Mutating a minibinder against 5-carboxymethyl-2-hydroxymuconate isomerase

The target was 5-carboxymethyl-2-hydroxymuconate isomerase from Pseudomonadota.

Target sequence: MPHVILHHSDLDALGLTPERLVDAVFHGMEASELFDPNDIKVRVVPVSHYRNGRNNYSFIHAEARIMPGRTPAQKAAMSDLVLSAVQALDTPVASITVEVSDIDRACYAKAVTQESGVTLKA

Starting binder sequence: MSFMAEVRENYAVARAMGDDQFSRIFALMLYNGDGTPIPDDKKISDTSKEMIRAAARQVYRKAAQ

This is the structural model for those sequences.
């Protein structure tokens, strides 16, 4: 698990590519040292219609869903780390927000039909 | 200087500045969930080290202002 989904305003206007945003968030999650990197899944969703405040400011919002068992301090640090990773892209975005939440383990199902990114164990 | 010693120095700077974001980031690298210290010889990828070092640069940039 974790799944990280970002919703964002126009990235071209921010001088940012989706690839750079995905990679920054992936590496932020990886740097927490709380997950197997092969389990980290990041994707971005462009949003063309939105309202933020009166001036309709630009945004990047990340939702990280993880298995339960991390402490509140670990989850807070995880959100801070992802925020730091996006801030390091140094774009003129007006709002960056990050949310970390536990999923219900009993209601989560997973199937692996092919091992991706794993060739040999060291 | 070990990577963990580097993180401890960065933690002290972030704490002294009252920077909660970076203090929490550096504490995550130094302590397990139960509060016990993470060993200095924990293997951490070069990519993860660079991400933490990038966070440290943000702290030092703030401290220089």
């Amino acid at each position: 698990m974790p799944h990280v989904i970002l919703h964002h305003s126009d990235l071209d206007a921010l001088g940012l590519t989706p690839e750079r945003l995905v990679d920054a968030v992936f590496h932020g999650m990886e740097a927490s040292e709380l997950f197997d990197p092969n389990d980290i899944k990041v994707r971005v969703v462009p949003v063309s219609h939105y309202r933020n405040g009166r001036n309709n400011y630009s945004f990047i919002h990340a939702e990280a869903r993880i298995m339960p068992g991390r402490t509140p301090a670990q989850k807070a640090a995880m959100s801070d780390l992802v925020l730091s990773a996006v801030q390091a892209l140094d774009t003129p975005v007006a709002s960056i927000t990050v949310e970390v939440s536990d999923i219900d383990r009993a209601c989560y199902a997973k199937a692996v039909t092919q091992e991706s990114g794993v060739t040999l164990k060291a | 200087m070990s990577f963990m010693a580097e993180v401890r120095e960065n933690y002290a700077v972030a704490r002294a500045m009252g920077d909660d974001q970076f203090s929490r980031i550096f504490a995550l690298m130094l302590y397990n969930g139960d509060g016990t210290p993470i060993p200095d010889d924990k293997k951490i990828s070069d990519t993860s080290k660079e991400m933490i070092r990038a966070a440290a640069r943000q702290v030092y940039r703030k401290a220089a202002q």

All structures and binding outcomes described here came from computation, not measurement.

1. The first variant introduced Leu28Ser, Met51Asp and Ala55His into the binder. Leu28, in helix 2, had rested against target Ser32, Gln74 and Ala77; in helix 3, Met51 had met target His27, Ala31 and Ala85, and Ala55 had grazed target Ser84. Predicted binding was severely impaired. No reliable complex emerged, perhaps because hydrophobic packing had been lost. The starting design remained the parent, the best so far and the basis of the next variant.

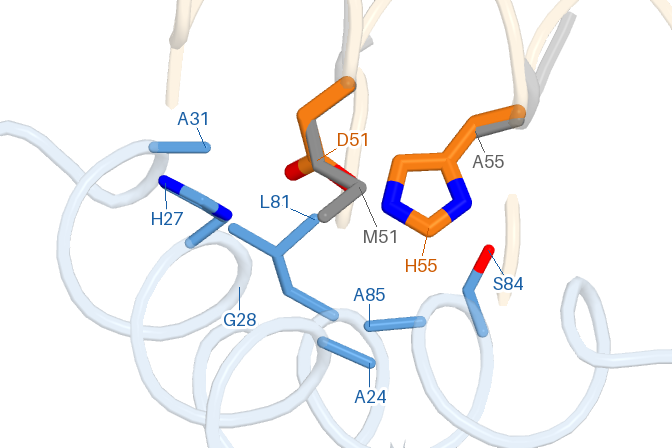
Met51Asp and Ala55His (old side chains gray, new orange) near target His27, Ala31, Ser84 and Ala85 (blue). These views use one predicted model apiece and draw its polar contacts as dashes; the text goes by what most predictions agree on, which may be fewer bonds.

2. Ala16Arg, Gln21Arg and Met29Ile came next. Ala16, in helix 1, had no lasting contact. In helix 2, Gln21 had touched target Leu83 and hydrogen-bonded to target Gln87 and the Asp80 backbone, while Met29 had brushed target Ala31 and Glu33. The mutations boosted predicted affinity, and all three entered the parent. Arg21 formed a salt bridge with target Asp80, Ile29 remained marginal, and Arg16 made no steady contact. Elsewhere, binder Lys42 paired with target Glu33 and Ala55 met target Leu81, although Ile25, Ser48 and Gln58 lost contacts. Better charge pairing may explain the gain.

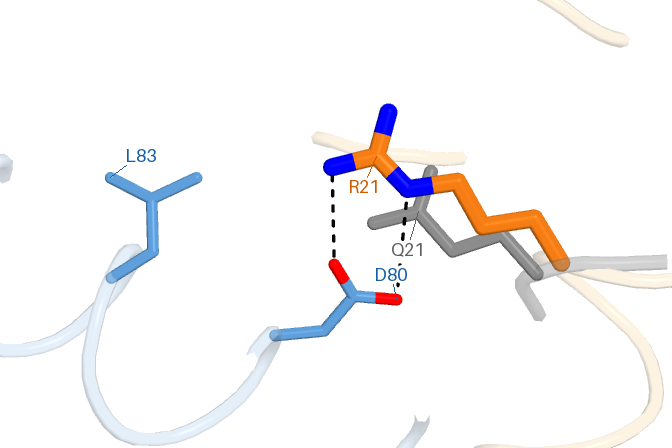
Gln21Arg beside target Asp80 and Leu83.

3. Tyr31Gly and Gly33Glu changed loop residues bordering target Gln74, and Ser48Thr changed a helix 3 residue lying against target Ala31. Modelled with the target, this variant seemed a much weaker binder. It found no convincing position; threonine's extra methyl group may have crowded the Ala31 contact.

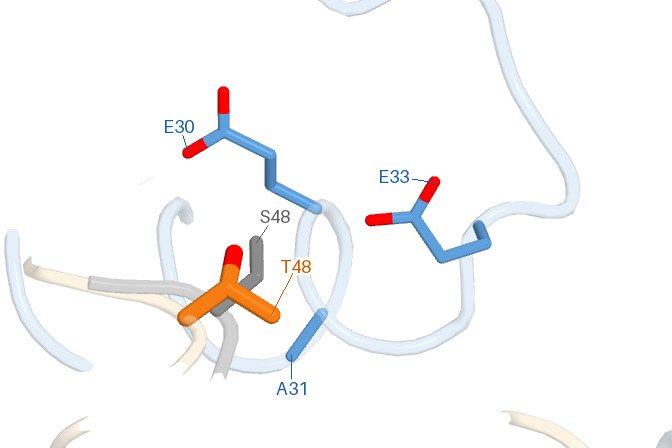
Ser48Thr with target Glu30, Ala31 and Glu33.

4. Arg24Glu, Lys42Ile and Ala54Glu were combined. Arg24, in helix 2, had leaned on target Ala73 and Ala76, loop residue Lys42 had paired with target Glu33, and Ala54, in helix 3, had grazed target Ser84. Computed binding was greatly impaired. The binder could not be placed reliably, plausibly because removing positive charges and adding negative ones ill suited target Glu33 and Asp80.

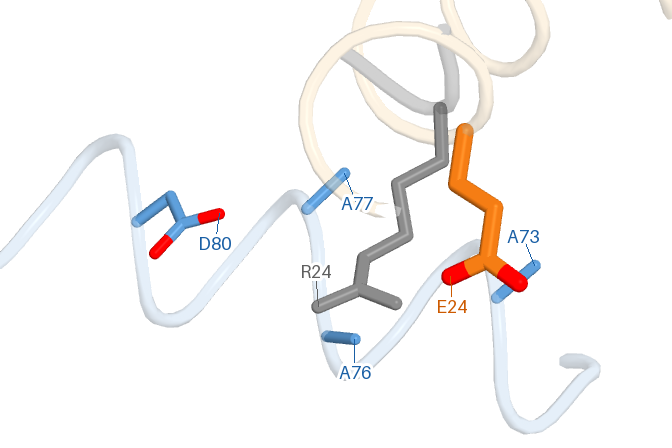
Arg24Glu near target Ala73, Ala76, Ala77 and Asp80.

5. Gly33Gln, Ile52Glu and Ala54Gln altered light contacts: Gly33 with target Thr71 and Gln74, Ile52 in helix 3 with target Ala31 and Leu81, and Ala54 with target Ser84. The mutations badly compromised predicted affinity. The complex was undefined, but a carboxylate beside nonpolar residues may have been costly.

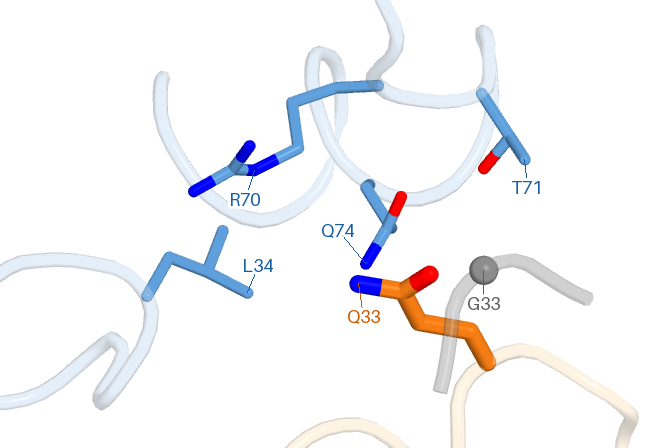
Gly33Gln near target Thr71 and Gln74.

6. Tyr31Asn, Lys42Ser and Ser48Val replaced residues that had, respectively, skimmed target Gln74, paired with target Glu33 and abutted target Ala31. In the model, the variant appeared a far weaker binder. No dependable arrangement emerged. Serine cannot form a salt bridge, and branched valine may have fitted poorly.

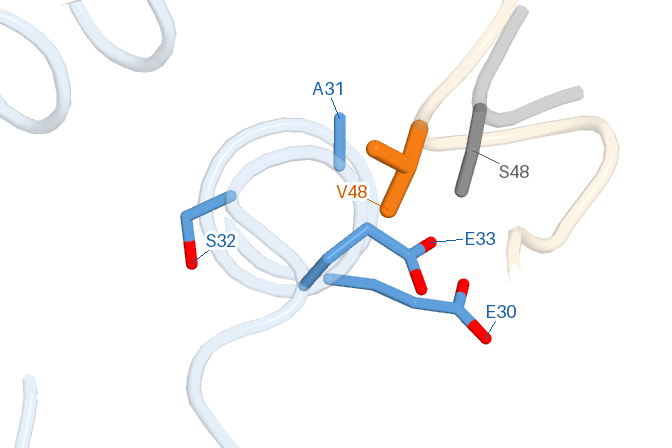
Ser48Val beside target Ala31, Ser32 and Glu33.

7. Arg21Asn, Ile29Asp and Ala55Tyr followed. Arg21 had paired with target Asp80, and Ile29 had brushed target Ala31, Ser32 and Glu33. Ala55 had touched target Leu81, its backbone hydrogen-bonding to target Ser84. Predicted binding was impaired. The binder sat differently: Asn21 hydrogen-bonded to target Asp80 and Ser84, Asp29 had no stable partner, and Tyr55 hydrogen-bonded to target His27 while touching Ala85 and Ala88. These contacts apparently did not make up for the parent's fit and salt bridge.

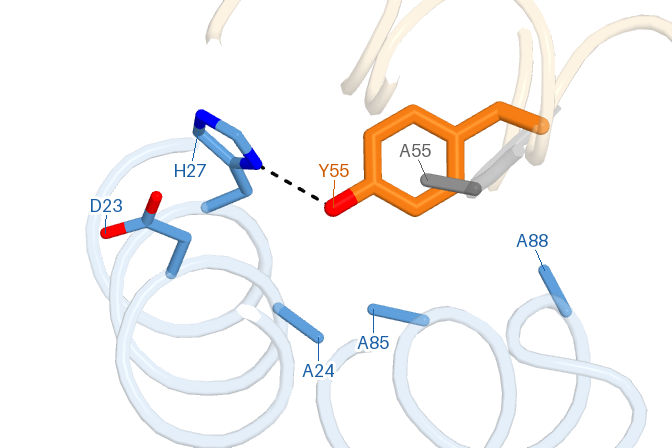
Ala55Tyr with target His27, Ala85 and Ala88.

8. Ser48Val, Ala54Gln and Ala55Leu enlarged small helix 3 residues that had faced target Ala31, Ser84 and Leu81. The mutations sharply reduced expected affinity. No clear binding mode remained, suggesting that this helix needed small side chains to approach the target closely.

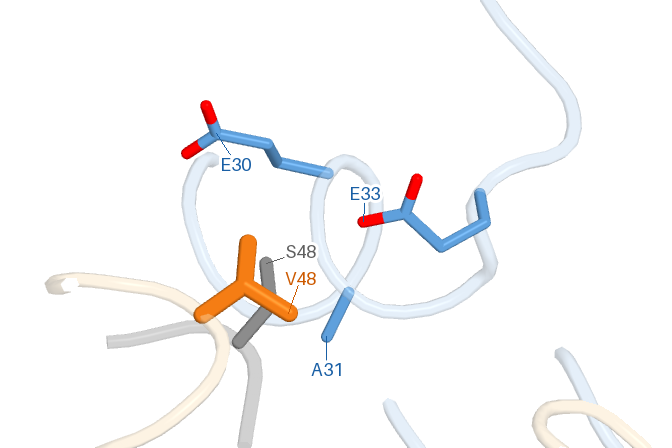
Ser48Val near target Glu30, Ala31 and Glu33.

9. Arg21Lys, Leu28Met and Ile29Val all lay in helix 2. Arg21 had paired with target Asp80, Leu28 had nestled among target Ser32, Leu34, Gln74 and Ala77, and Ile29 had skirted target Ala31 to Glu33. The modelled variant seemed a much weaker binder. Its placement was uncertain although charge and hydrophobic character were conserved, so side-chain shape probably mattered.

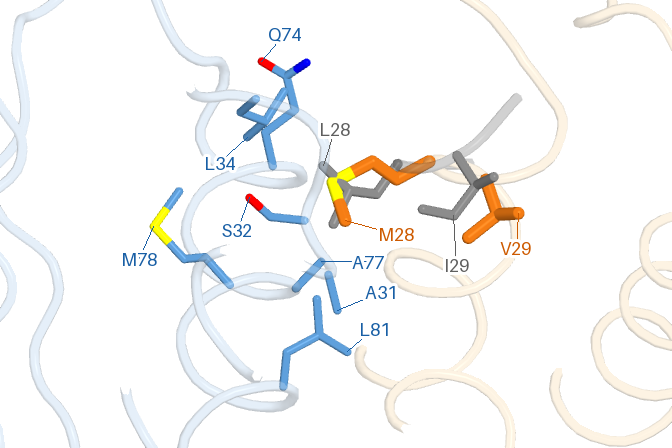
Leu28Met and Ile29Val near target Ala31, Ser32, Leu34, Gln74 and Ala77.

10. Arg24Met, Ile25Arg and Ala54Glu were tried together. Arg24 had touched target Ala73 and Ala76, its neighbour Ile25 had lain against target Asp80, and Ala54 had grazed target Ser84. Computed binding was severely impaired. No trustworthy complex resulted; moving the arginine along by one position may have put charge where nonpolar packing was needed.

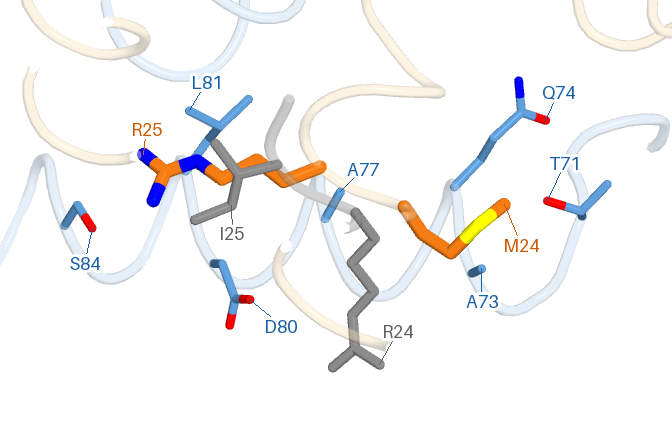
Arg24Met and Ile25Arg with target Ala73, Ala77, Asp80 and Leu81.

11. Gly33Pro changed the loop beside target Thr71 and Gln74, while Thr47Glu and Ser48Thr changed helix 3 contacts with target His27 and Ala31. The mutations heavily compromised predicted affinity. The binder had no settled position. Proline may have distorted the loop, and branching at position 48 was again suspect.

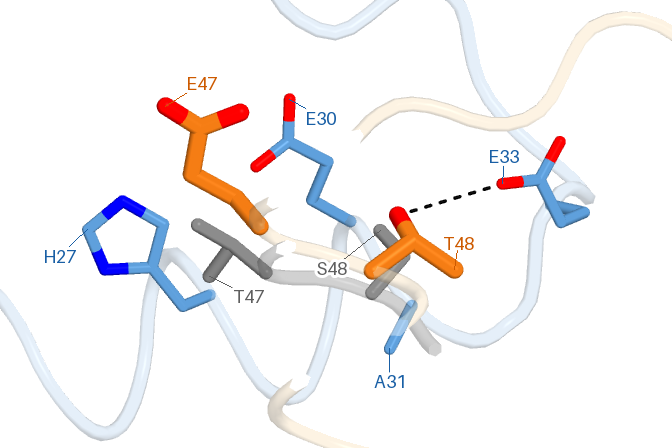
Ser48Thr and Thr47Glu near target His27, Glu30, Ala31 and Glu33.

12. Leu28Phe replaced the leucine among target Ser32, Leu34, Gln74 and Ala77, while Lys42Arg and Ile44Val replaced loop residues resting on target Glu33. When modelled, the variant appeared to bind far more weakly. Its contacts could not be assigned, but a rigid ring may not have fitted the leucine's site.

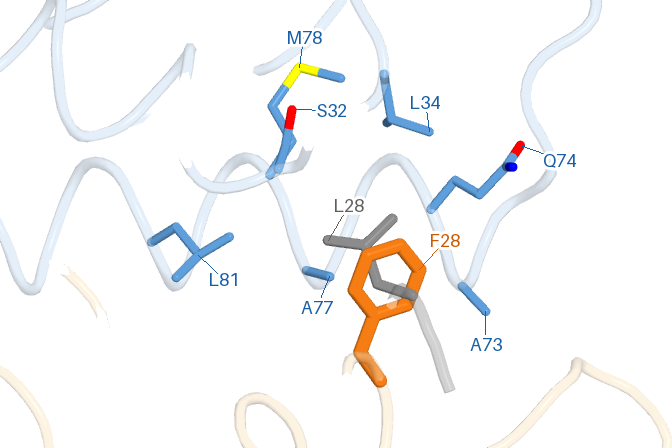
Leu28Phe among target Ser32, Leu34, Gln74 and Ala77.

13. Arg21His and Lys42Asn replaced the partners of target Asp80 and Glu33, and Leu28Tyr put another ring near target Leu34 and Ala77. Predicted binding was greatly impaired. No reliable interface emerged, possibly reflecting both lost charge pairing and excess bulk.

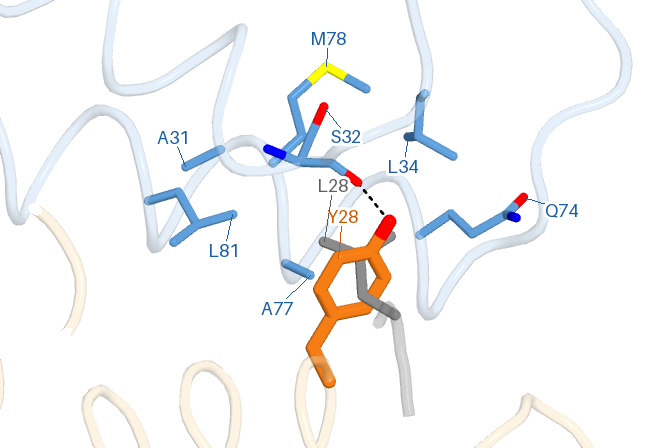
Leu28Tyr among target Ser32, Leu34, Gln74 and Ala77.

14. Ile52Phe, Ala55Tyr and Gln58His placed rings along helix 3. Ile52 had brushed target Ala31 and Leu81, Ala55 had met target Leu81 and Ser84, and Gln58 had rested on target Ser84. The mutations steeply lowered computed affinity. The bound arrangement was unclear; the added bulk may have held the helix away.

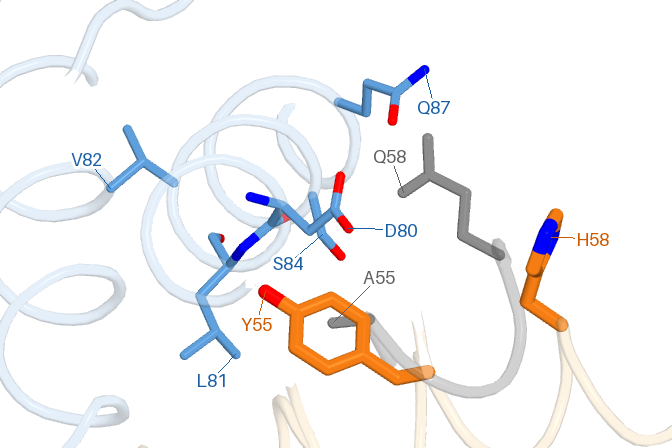
Ala55Tyr and Gln58His near target Leu81, Ser84 and Gln87.

15. Arg24Lys, Leu28Phe and Ala54Leu altered the contact with target Ala73 and Ala76, the site around target Leu34 and Ala77, and a glancing contact with target Ser84. The variant seemed a far weaker binder in the model. It lacked a credible position, like every earlier variant that replaced Leu28, although none had isolated that change.

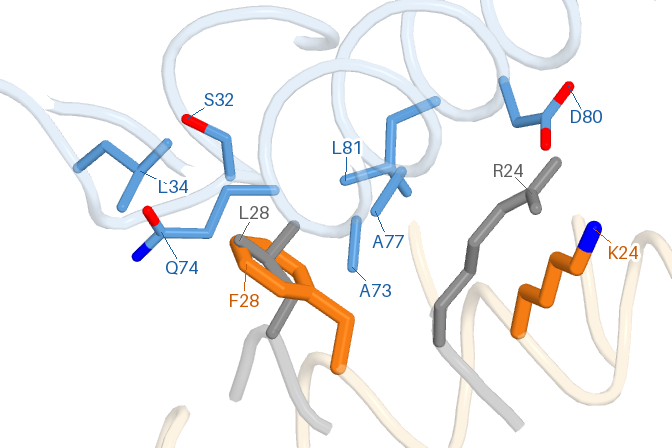
Leu28Phe and Arg24Lys with target Leu34, Gln74, Ala77 and Asp80.

16. Arg21Asp, Tyr31Phe and Ile44Thr replaced residues that had, respectively, paired with target Asp80, skimmed target Gln74 and pressed against target Glu33. Expected binding was severely impaired. No well-defined complex emerged, and repulsion between binder Asp21 and target Asp80 was a plausible contributor.

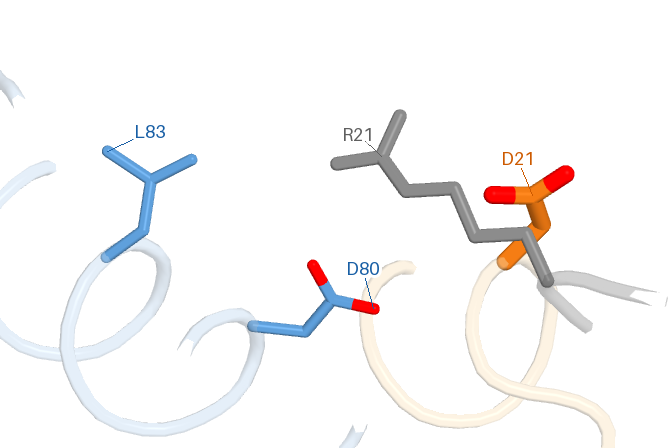
Arg21Asp beside target Asp80 and Leu83.

17. Arg21Tyr, Gly33His and Met51Tyr came next. Arg21 had paired with target Asp80, Gly33 had bordered target Thr71 and Gln74, and Met51 had covered target His27, Ala31 and Ala85. The mutations badly compromised predicted affinity. With no dependable structure, the loss could not be traced to any one of them.

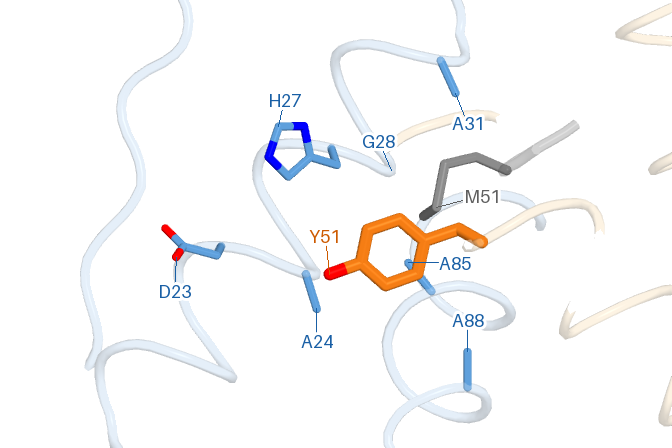
Met51Tyr near target Ala24, His27, Ala31 and Ala85.

18. Asn32Lys, Met51Tyr and Val59Leu were combined. Loop residue Asn32 had grazed target Gln74, Met51 had covered target His27, Ala31 and Ala85, and Val59, in helix 3, had brushed target Asp80. Modelled with the target, the variant seemed a much stronger binder, and it became the parent. Tyr51 lay against target Ala24, His27 and Ala85, while Lys32 and Leu59 made no lasting contact. Arg21 exchanged its salt bridge for contact with target Leu83 and a hydrogen bond to Gln87, and Ile25 replaced Ala55 against target Leu81. The broad tyrosine ring may have suited its histidine and alanine neighbours, though its effect was not isolated. The loss in variant 17 therefore probably involved Arg21Tyr or Gly33His.

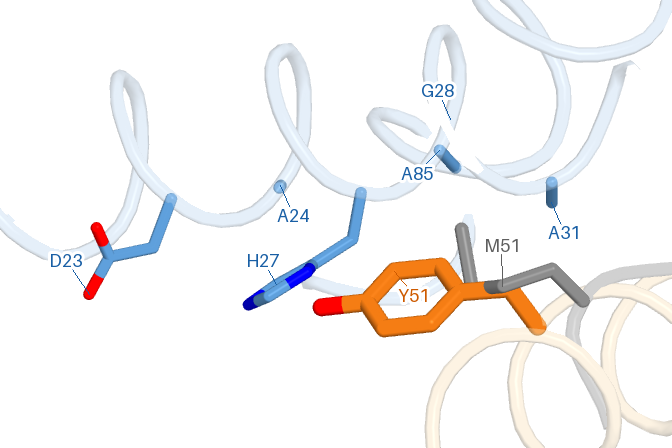
Met51Tyr with target Ala24, His27, Ala31 and Ala85.

19. Arg21Gln, Ala27Pro and Gly33Asp were made in the new parent. Arg21 had touched target Asp80 and Leu83 and hydrogen-bonded to target Ser84 and Gln87. Ala27, in helix 2, had no steady contact, and Gly33 had bordered target Thr71 and Gln74. Predicted binding was greatly impaired. Gln21 retained only target Asp80 and Gln87, Asp33 grazed target Gln74, and Lys42 lost its packing against target Glu33. Proline may also have disrupted helix 2.

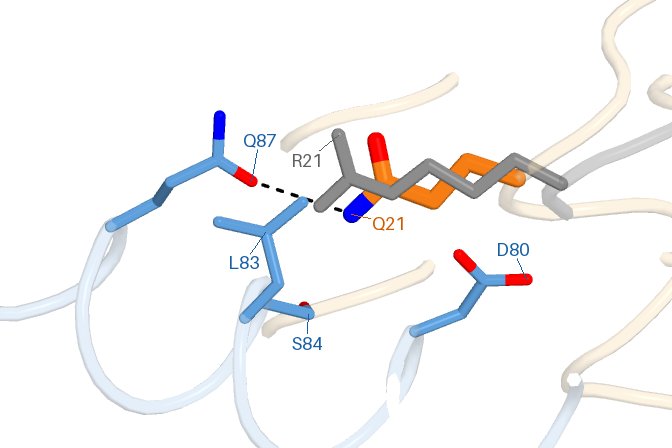
Arg21Gln with target Asp80, Leu83, Ser84 and Gln87.

The best design was variant 18, predicted to bind far better than the starting binder. It carried Ala16Arg, Gln21Arg, Met29Ile, Asn32Lys, Met51Tyr and Val59Leu.

Final binder sequence: MSFMAEVRENYAVARRMGDDRFSRIFALILYKGDGTPIPDDKKISDTSKEYIRAAARQLYRKAAQ

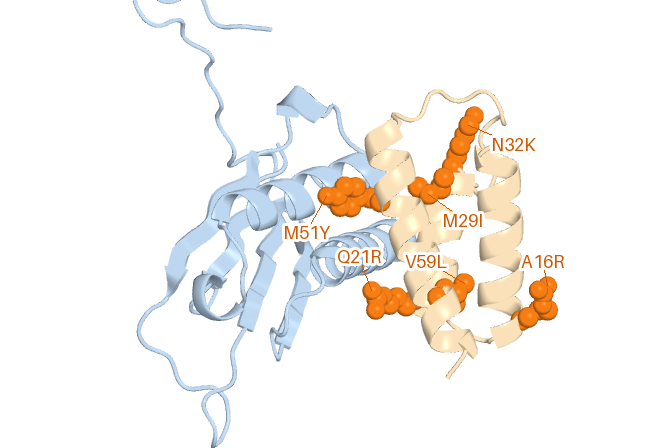
The final complex, with the target pale blue, the binder pale orange and side chains that differ from the start as orange spheres.

For this target, the predictions favored nonpolar packing flanked by basic residues. On binder helix 2, that meant Leu28 among target Ser32, Leu34, Gln74 and Ala77, Ile25 against target Asp80 and Leu81, Arg24 paired with target Asp80, and the long Arg21 side chain hydrogen-bonding to target Ser84 and Gln87. In the loop, Lys42 and Ile44 engaged target Glu33. On helix 3, Thr47 and aromatic Tyr51 met target His27, small Ser48 and nonpolar Ile52 met target Ala31, and polar Gln58 hydrogen-bonded to target Ser84.

The predictions disfavored acidic side chains on the binding face, replacement of Leu28 or Gly33, branching at position 48, larger residues at 54 and 55, and proline in helix 2. Because every variant combined three mutations, these preferences for individual binder positions remained inferences.